Scientist: The target is an RloB domain-containing protein from an unclassified Boseongicola, possibly just one domain of it. Where does our nanobody sit?

Target: MARRPAYRPQRRRIFVACEGASEVGYVALNRLIAEEAGLQVHLDIHDCCGGDPLAIVESAARMHNLRRAKRGAYVARSIFLDADRHGHQPDRSARAGRLIRKHGFHVVWSRPVLEALLLRHFPETERLQPATSDLAFEALIGRWPDYRKGMAAMELRDRLDAAAVARAADAEPALRTFLDLIDPGFLRA

Starting nanobody: QVQLVESGGGLVQAGGSLRLSCAASGFTGRILADWWYRQAPGKEREWVAAITGSGSTAWYADSVKGRFTISRDNAKNTVYLQMNSLKPEDTAVYYCNVAIREIGKSIGDYWGQGTQVTVSA

Predicted complex (target, then binder):
């Protein structure tokens, strides 16, 4: 098996694990915006393919370690998780918390789900707090009639620009922290 | 199992009308939203219209506003697309897409098989 070229050291490498395809699309959108702004960063994205929080964090930890060994060190690491299932199995949730702390993952919780985080990107709904995942989805369709779960970065980019992401970060401290991990200048671009 | 059955497509002359139907069955729960998409040969799939699961609010792509109307019959779990003043550029396979909250599950995203609409000059 041929060896891969060495990692280019001038780019900051960030590991980002995602609960599922919808989160992958959203993180890839932020990668695209960073690239459009000329930021010197590489987001290495991993789809954990769903599950409860423990399964997702275990997948994240395993892939982080495998990719670090093959591709080189990361300067930061983050996980995007939906909050709607957190705490349903307390022992598993506690174990997930321990792994998060052990590996130094920054967690972006979507409360209750990703669609609630997406609502923060629109001025009309940036402060709306849907109580359930169904209400979050319905509210998002009202702002974005052609929204679908699992949209890719380019599809999301049609409606979400850097200004929209900055707006969401003002309402979501965990998202703001994530964008600062990418580049402290992300939100000034 | 969730099933979507589309019907109402066909061949029509420009200026004519067609009504597409998409009946959803095989689930316990509620529909959150319905969409129509279309795909012409060699082109990317394009959003056409959307409606809330209650049927209260509808949205349309600019290319079809004023000509197409989306509606639903909640008793039949069926969404309709009334297409008037059809143009040759409306020729495409039309797909219904439905978001369903099944009891005890995450929101599911379901697609119909597609129905051909052909508008002749």
């Amino acid at each position: 098996m041929a060896r891969r070229p060495a990692y280019r050291p001038q780019r900051r490498r960030i590991f980002v694990a995602c609960e599922g395809a919808s989160e992958v699309g959203y993180v890839a959108l932020n990668r695209l915006i960073a690239e459009e702004a000329g930021l010197q960063v590489h987001l290495d994205i991993h789809d954990c393919c769903g599950g409860d929080p423990l399964a997702i964090v275990e997948s994240a930890a395993r892939m982080h370690n495998l990719r670090r060994a093959k591709r080189g060190a990361y300067v930061a690491r983050s996980i995007f998780l939906d909050a709607d299932r957190h705490g349903h199995q307390p022992d598993r949730s506690a174990r997930a918390g321990r792994l998060i702390r052990k590996h130094g993952f920054h967690v972006v919780w979507s409360r209750p789900v990703l669609e609630a985080l997406l609502l923060r990107h629109f001025p009309e709904t940036e402060r709306l707090q849907p109580a359930t995942s169904d209400l979050a989805f319905e509210a998002l369709i009202g702002r974005w009639p052609d929204y679908r779960k699992g949209m890719a970065a380019m599809e999301l980019r049609d409606r979400l620009d850097a200004a929209a992401v900055a707006r969401a970060a003002d309402a979501e401290p965990a998202l703001r922290t994530f964008l600062d991990l990418i580049d402290p200048g992300f939100l000034r671009a | 199992q969730v099933q979507l059955v589309e019907s109402g497509g066909g061949l029509v002359q420009a200026g004519g009308s067609l009504r597409l139907s998409c009946a959803a069955s095989g689930f316990t729960g509620r529909i959150l939203a319905d969409w129509w998409y279309r795909q012409a040969p060699g082109k990317e799939r394009e959003w056409v219209a959307a409606i809330t699961g209650s049927g209260s609010t509808a949205w349309y792509a600019d290319s079809v506003k004023g000509r197409f109307t989306i509606s639903r019959d909640n008793a039949k779990n069926t969404v309709y697309l009334q297409m008037n003043s059809l143009k040759p550029e409306d020729t495409a396979v039309y797909y219904c897409n439905v978001a369903i909250r099944e009891i005890g599950k995450s929101i599911g995203d379901y697609w119909g098989q597609g129905t051909q609409v052909t508008v002749s000059a």

Colleague: Against a helix carrying target residues D134, F137, E138 and I141, and nearby loops, including P145 to K149. The structures and all effects on binding come from computer prediction, not measurement. Numbering runs sequentially along each chain, without an antibody scheme. From here, "position" means the binder, while names like F137 mean the target.

Scientist: The first step changes W to I at position 35, A to R at 50 and I to V at 107. What do the originals touch?

Colleague: The tryptophan rests on F137 and I141 and hydrogen-bonds to the P145 backbone, the alanine meets P145, and the isoleucine meets F137. This is expected to hurt badly, leaving no reliable pose. Trimming hydrophobic side chains while adding a bulky charge probably spoils the fit.

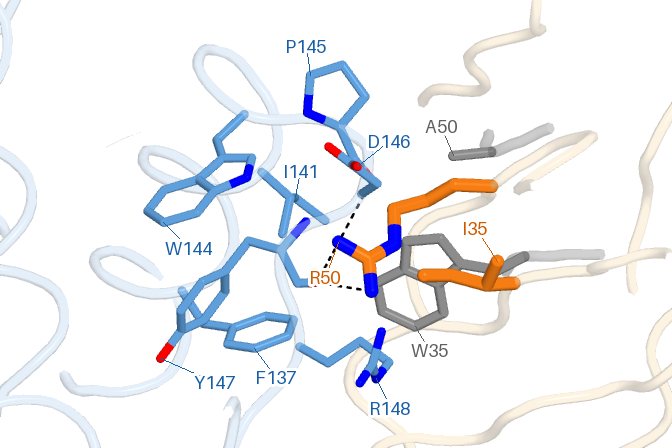
A to R at position 50 and W to I at 35 near F137, I141 and P145, with old side chains gray, new ones orange and target residues blue. The close-ups each come from a single predicted structure, whose polar contacts are dashed; the text counts only contacts that most of the models share.

Scientist: What about L to D at position 32, W to N at 59 and S to K at 106?

Colleague: The leucine lies against D134 and F137, the tryptophan covers I141, G142 and P145, and the serine has no steady partner. The set is predicted to be strongly deleterious, with no convincing placement. Hydrophobic cover is lost, and aspartate may repel D134.

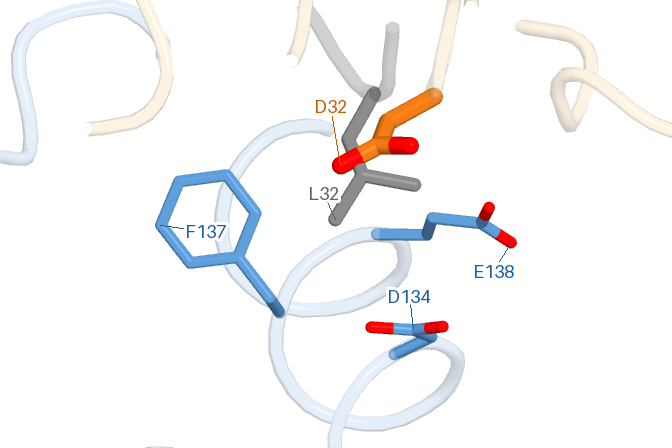
L to D at position 32, beside D134, F137 and E138.

Scientist: And A to L at position 33 with S to G at 106?

Colleague: The alanine grazes I141, and the serine has no lasting contact. The pair is expected to hurt greatly, and docking becomes uncertain. Leucine may crowd the helix, or glycine may loosen CDR3.

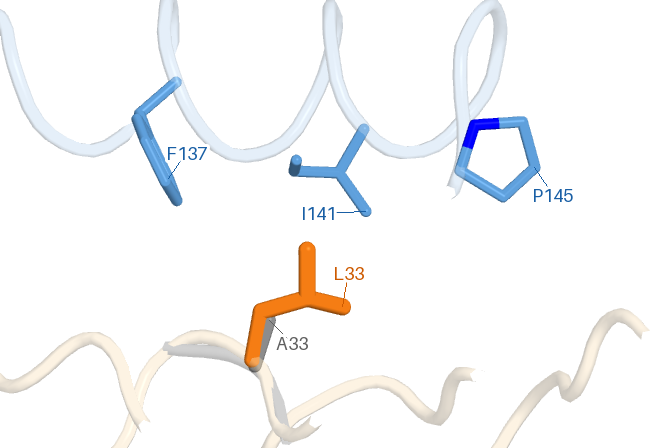
A to L at position 33, overlaid on the earlier pose near F137 and I141.

Scientist: Suppose we change S to N at position 106 and I to F at 107.

Colleague: Only the isoleucine has a steady partner, F137. These are predicted to be highly deleterious, with no dependable pose. Perhaps the ring doesn't fit there.

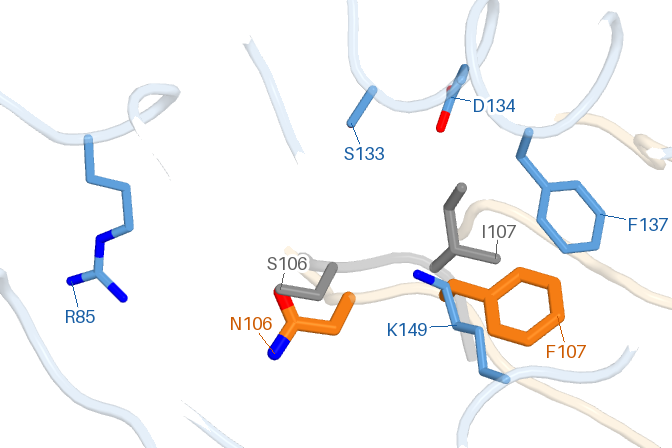
I to F at position 107 and S to N at 106, near R85, F137 and K149.

Scientist: How about R to Y at position 30, A to P at 33 and R to I at 101?

Colleague: Both arginines form salt bridges with D134, and position 101 also hydrogen-bonds to S133. The alanine skims I141. Expect this to hurt severely, as no clear binding mode remains. Both charge pairs are removed, and proline may distort CDR1.

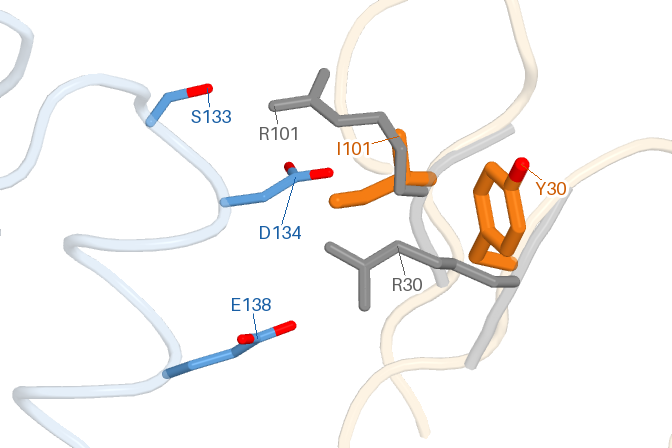
R to Y at position 30 and R to I at 101, overlaid on the earlier pose near S133 and D134.

Scientist: Next come T to R at position 57, G to Q at 108 and D to G at 109.

Colleague: None of the originals touches the target steadily. The trio is expected to help greatly and becomes the working design. Arginine reaches E138, while positions 108 and 109 brush K149. The tryptophan at 35 leaves F137 for Y147 and R148, adding a hydrogen bond to the Y147 backbone, and positions 50 and 101 lose some packing. Positive charge near E138 plausibly helps, but no substitution can be credited alone.

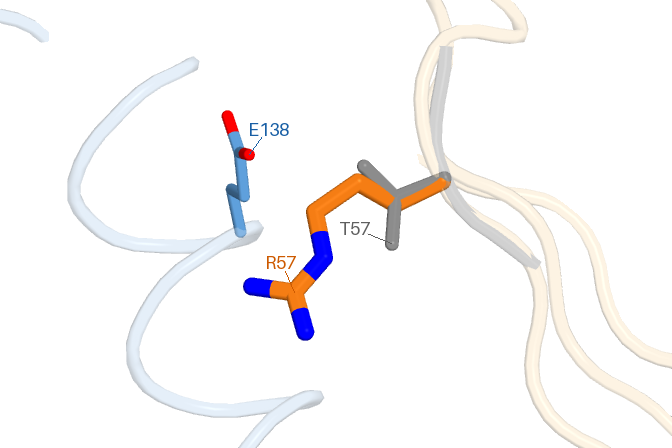
T to R at position 57 beside E138, with the old binder overlaid on the new pose.

Scientist: From there, what about K to R at position 105, S to G at 106 and G to D at 109?

Colleague: Position 105 makes a backbone hydrogen bond with R85, the serine now hydrogen-bonds to E19, and the glycine grazes K149. The predicted effect is strongly deleterious, without a trustworthy pose. Losing the serine hydroxyl may contribute, as may restoring the aspartate.

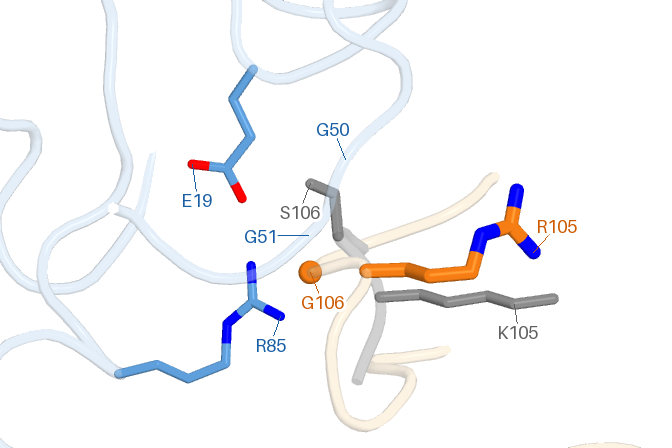
S to G at position 106 and K to R at 105, overlaid on the earlier pose near E19 and R85.

Scientist: And A to F at position 50 alone?

Colleague: That alanine lightly contacts I141 and P145. Phenylalanine is expected to hurt badly, and the nanobody finds no settled placement. There is probably too little room for a ring.

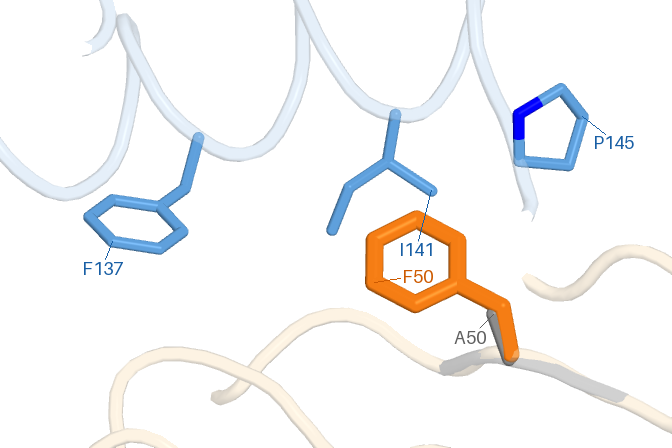
A to F at position 50, overlaid on the earlier pose near I141 and P145.

Scientist: Take L to F at position 32, I to R at 107 and G to Q at 109.

Colleague: The leucine contacts D134 and F137, the isoleucine nestles among V113, F137 and K149, and the glycine skims K149. Together they are predicted to be very deleterious, with no credible pose. Arginine is a suspect, bringing positive charge into a hydrophobic spot beside a lysine.

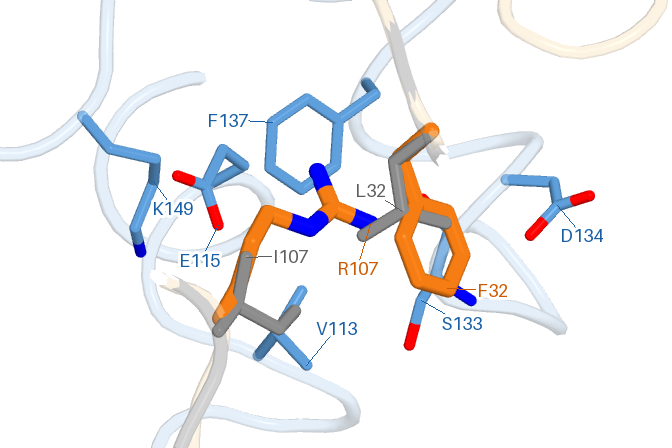
I to R at position 107 and L to F at 32, overlaid on the earlier pose near V113, F137 and K149.

Scientist: What of L to R at position 32, G to E at 104 and S to Y at 106?

Colleague: The leucine sits on D134 and F137, the glycine brushes G51 and R85, and the serine bonds to E19. This is expected to hurt considerably, leaving the pose unresolved. Larger side chains may crowd the target's loops.

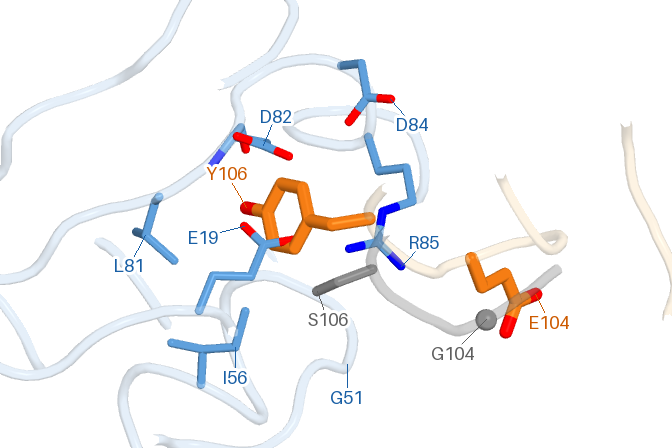
S to Y at position 106 and G to E at 104, overlaid on the earlier pose near E19, G51 and R85.

Scientist: And T to L at position 52?

Colleague: The threonine leans on E138. Leucine is predicted to be beneficial and joins the working design. Its partner is still E138, so the contacts don't explain the gain, though it may cover that glutamate's carbon chain better.

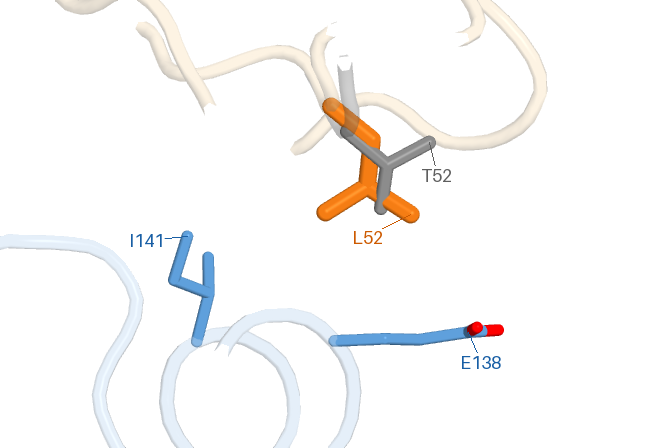
T to L at position 52, beside E138 and I141.

Scientist: Then A to R at position 33 with L to H at 52?

Colleague: The alanine just reaches F137 and I141, and the leucine rests on E138. The pair is predicted to be sharply deleterious, with no reliable docking. Position 33 may need to stay small, though it never changes alone.

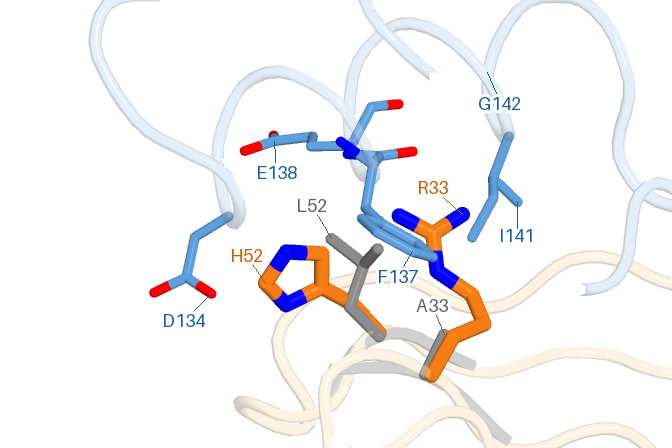
A to R at position 33 and L to H at 52, overlaid on the earlier pose near F137, E138 and I141.

Scientist: What about R to N at position 57 and W to M at 59?

Colleague: The arginine now only grazes E138, while the tryptophan spans I141, G142 and P145. These are expected to hurt a lot. Methionine keeps those partners, but asparagine has none, and position 35 slips from Y147 and R148 back to F137. New contacts from position 30 to E138 and 52 to I141 apparently don't compensate.

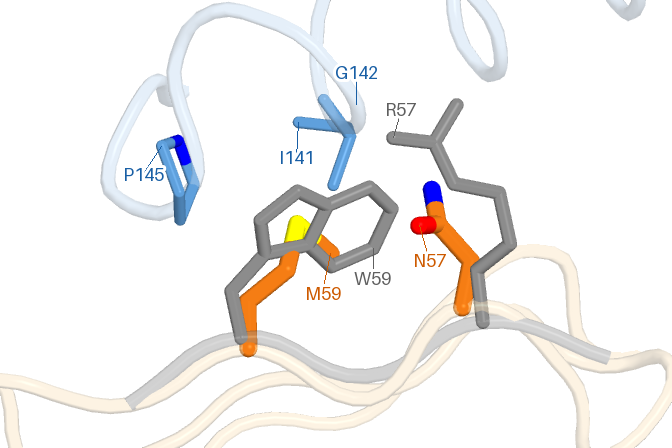
W to M at position 59 and R to N at 57, with I141, G142 and P145 drawn and the old binder overlaid on the new pose.

Scientist: And N to W at position 97?

Colleague: The asparagine lies against R148. Tryptophan is predicted to be highly deleterious. It still touches R148, so the contacts offer no explanation, but its bulk may strain the fit.

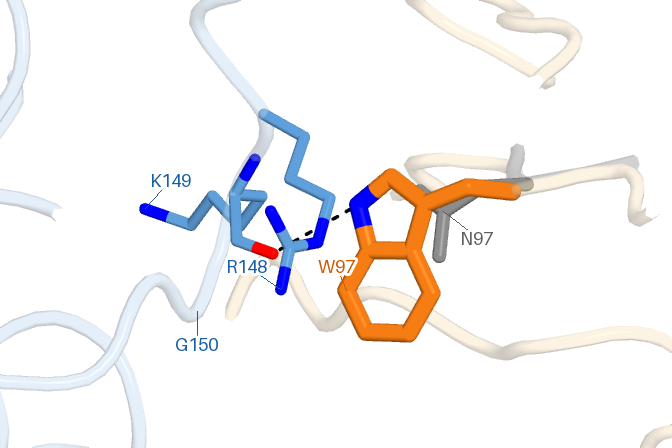
N to W at position 97, near R148 and K149.

Scientist: How does W to F at position 59 fare?

Colleague: Here tryptophan covers I141, G142 and P145, and the substitution is expected to hurt. Phenylalanine keeps all three and position 52 gains I141, but packing is lost between 97 and R148 and between 106 and E19. The larger ring seems to seat the nanobody better.

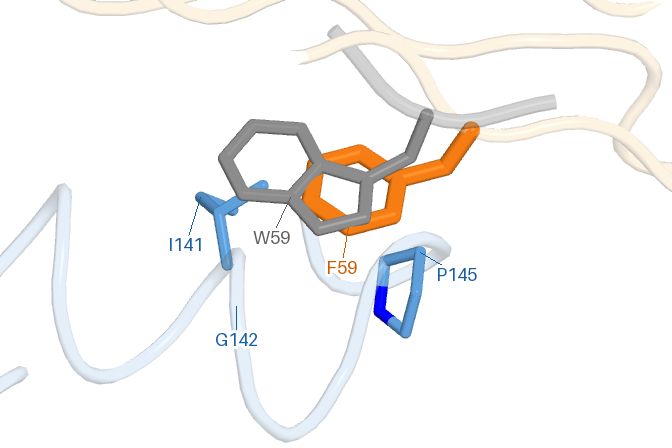
W to F at position 59, against I141, G142 and P145.

Scientist: Consider L to F at position 32 with R to K at 57.

Colleague: The leucine meets D134 and F137, and the arginine hardly reaches E138. The pair is expected to help, and both enter the working design. Phenylalanine adds S133 to those contacts, and lysine forms a salt bridge with E138. Either could explain the gain. Phenylalanine's earlier poor showing probably reflects the substitutions accompanying it.

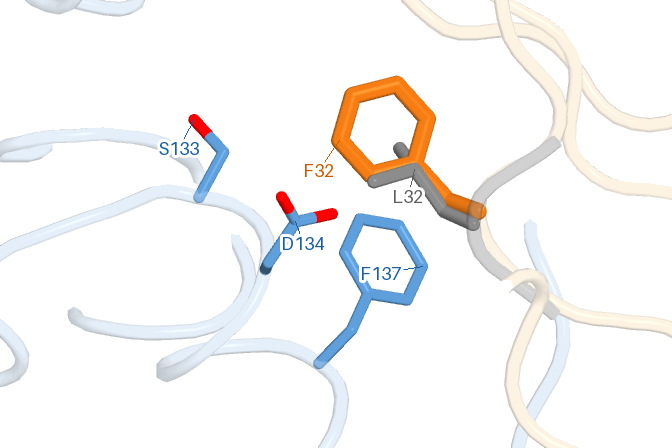
L to F at position 32, against S133, D134 and F137.

Scientist: And L to A at position 52 with G to S at 104?

Colleague: The leucine contacts E138, and the glycine skims G51, D52 and R85. The predicted result is severely deleterious, with no firm pose. Alanine offers less cover, and serine may crowd a tight turn.

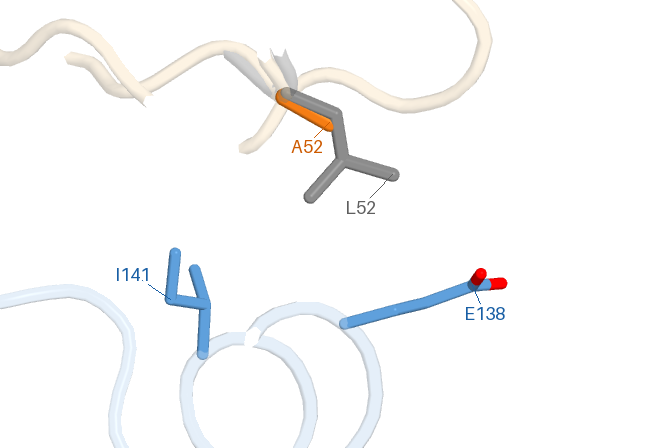
L to A at position 52, overlaid on the earlier pose near E138 and I141.

Scientist: Which design is best overall?

Colleague: The one with F at position 32, L at 52, K at 57, Q at 108 and G at 109. It is predicted to bind far better than the start, with a confidently modelled interface.

Its sequence: QVQLVESGGGLVQAGGSLRLSCAASGFTGRIFADWWYRQAPGKEREWVAAILGSGSKAWYADSVKGRFTISRDNAKNTVYLQMNSLKPEDTAVYYCNVAIREIGKSIQGYWGQGTQVTVSA

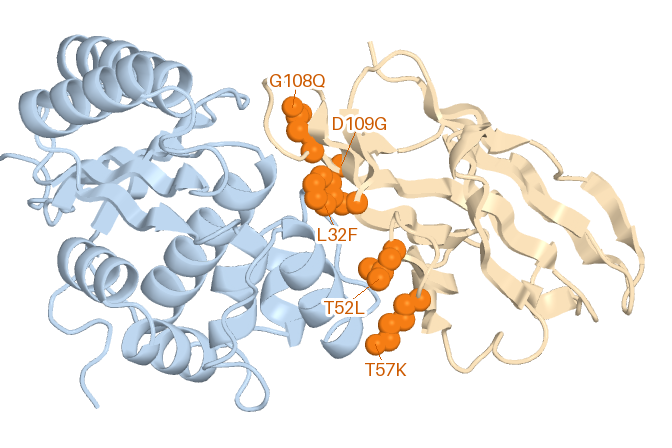
The whole final complex, with the target pale blue, the binder pale orange and side chains that differ from the start as orange spheres.

Scientist: So what does this target want?

Colleague: The predictions favor hydrophobic cover from F137 to R148: tryptophans at positions 35 and 59, phenylalanine at 32 and isoleucine at 107, supported by framework aromatics at 37, 47 and 111. Around that, they favor leucine at 52 against E138, positive side chains at 30, 57 and 101 facing D134, E138 and D84, and serine at 106 for E19. Single substitutions argue against large rings at 50 and 97 and a smaller ring at 59. More tentatively, since the evidence comes from combinations, avoid enlarging positions 33 and 104 or putting charges at 32 and 107.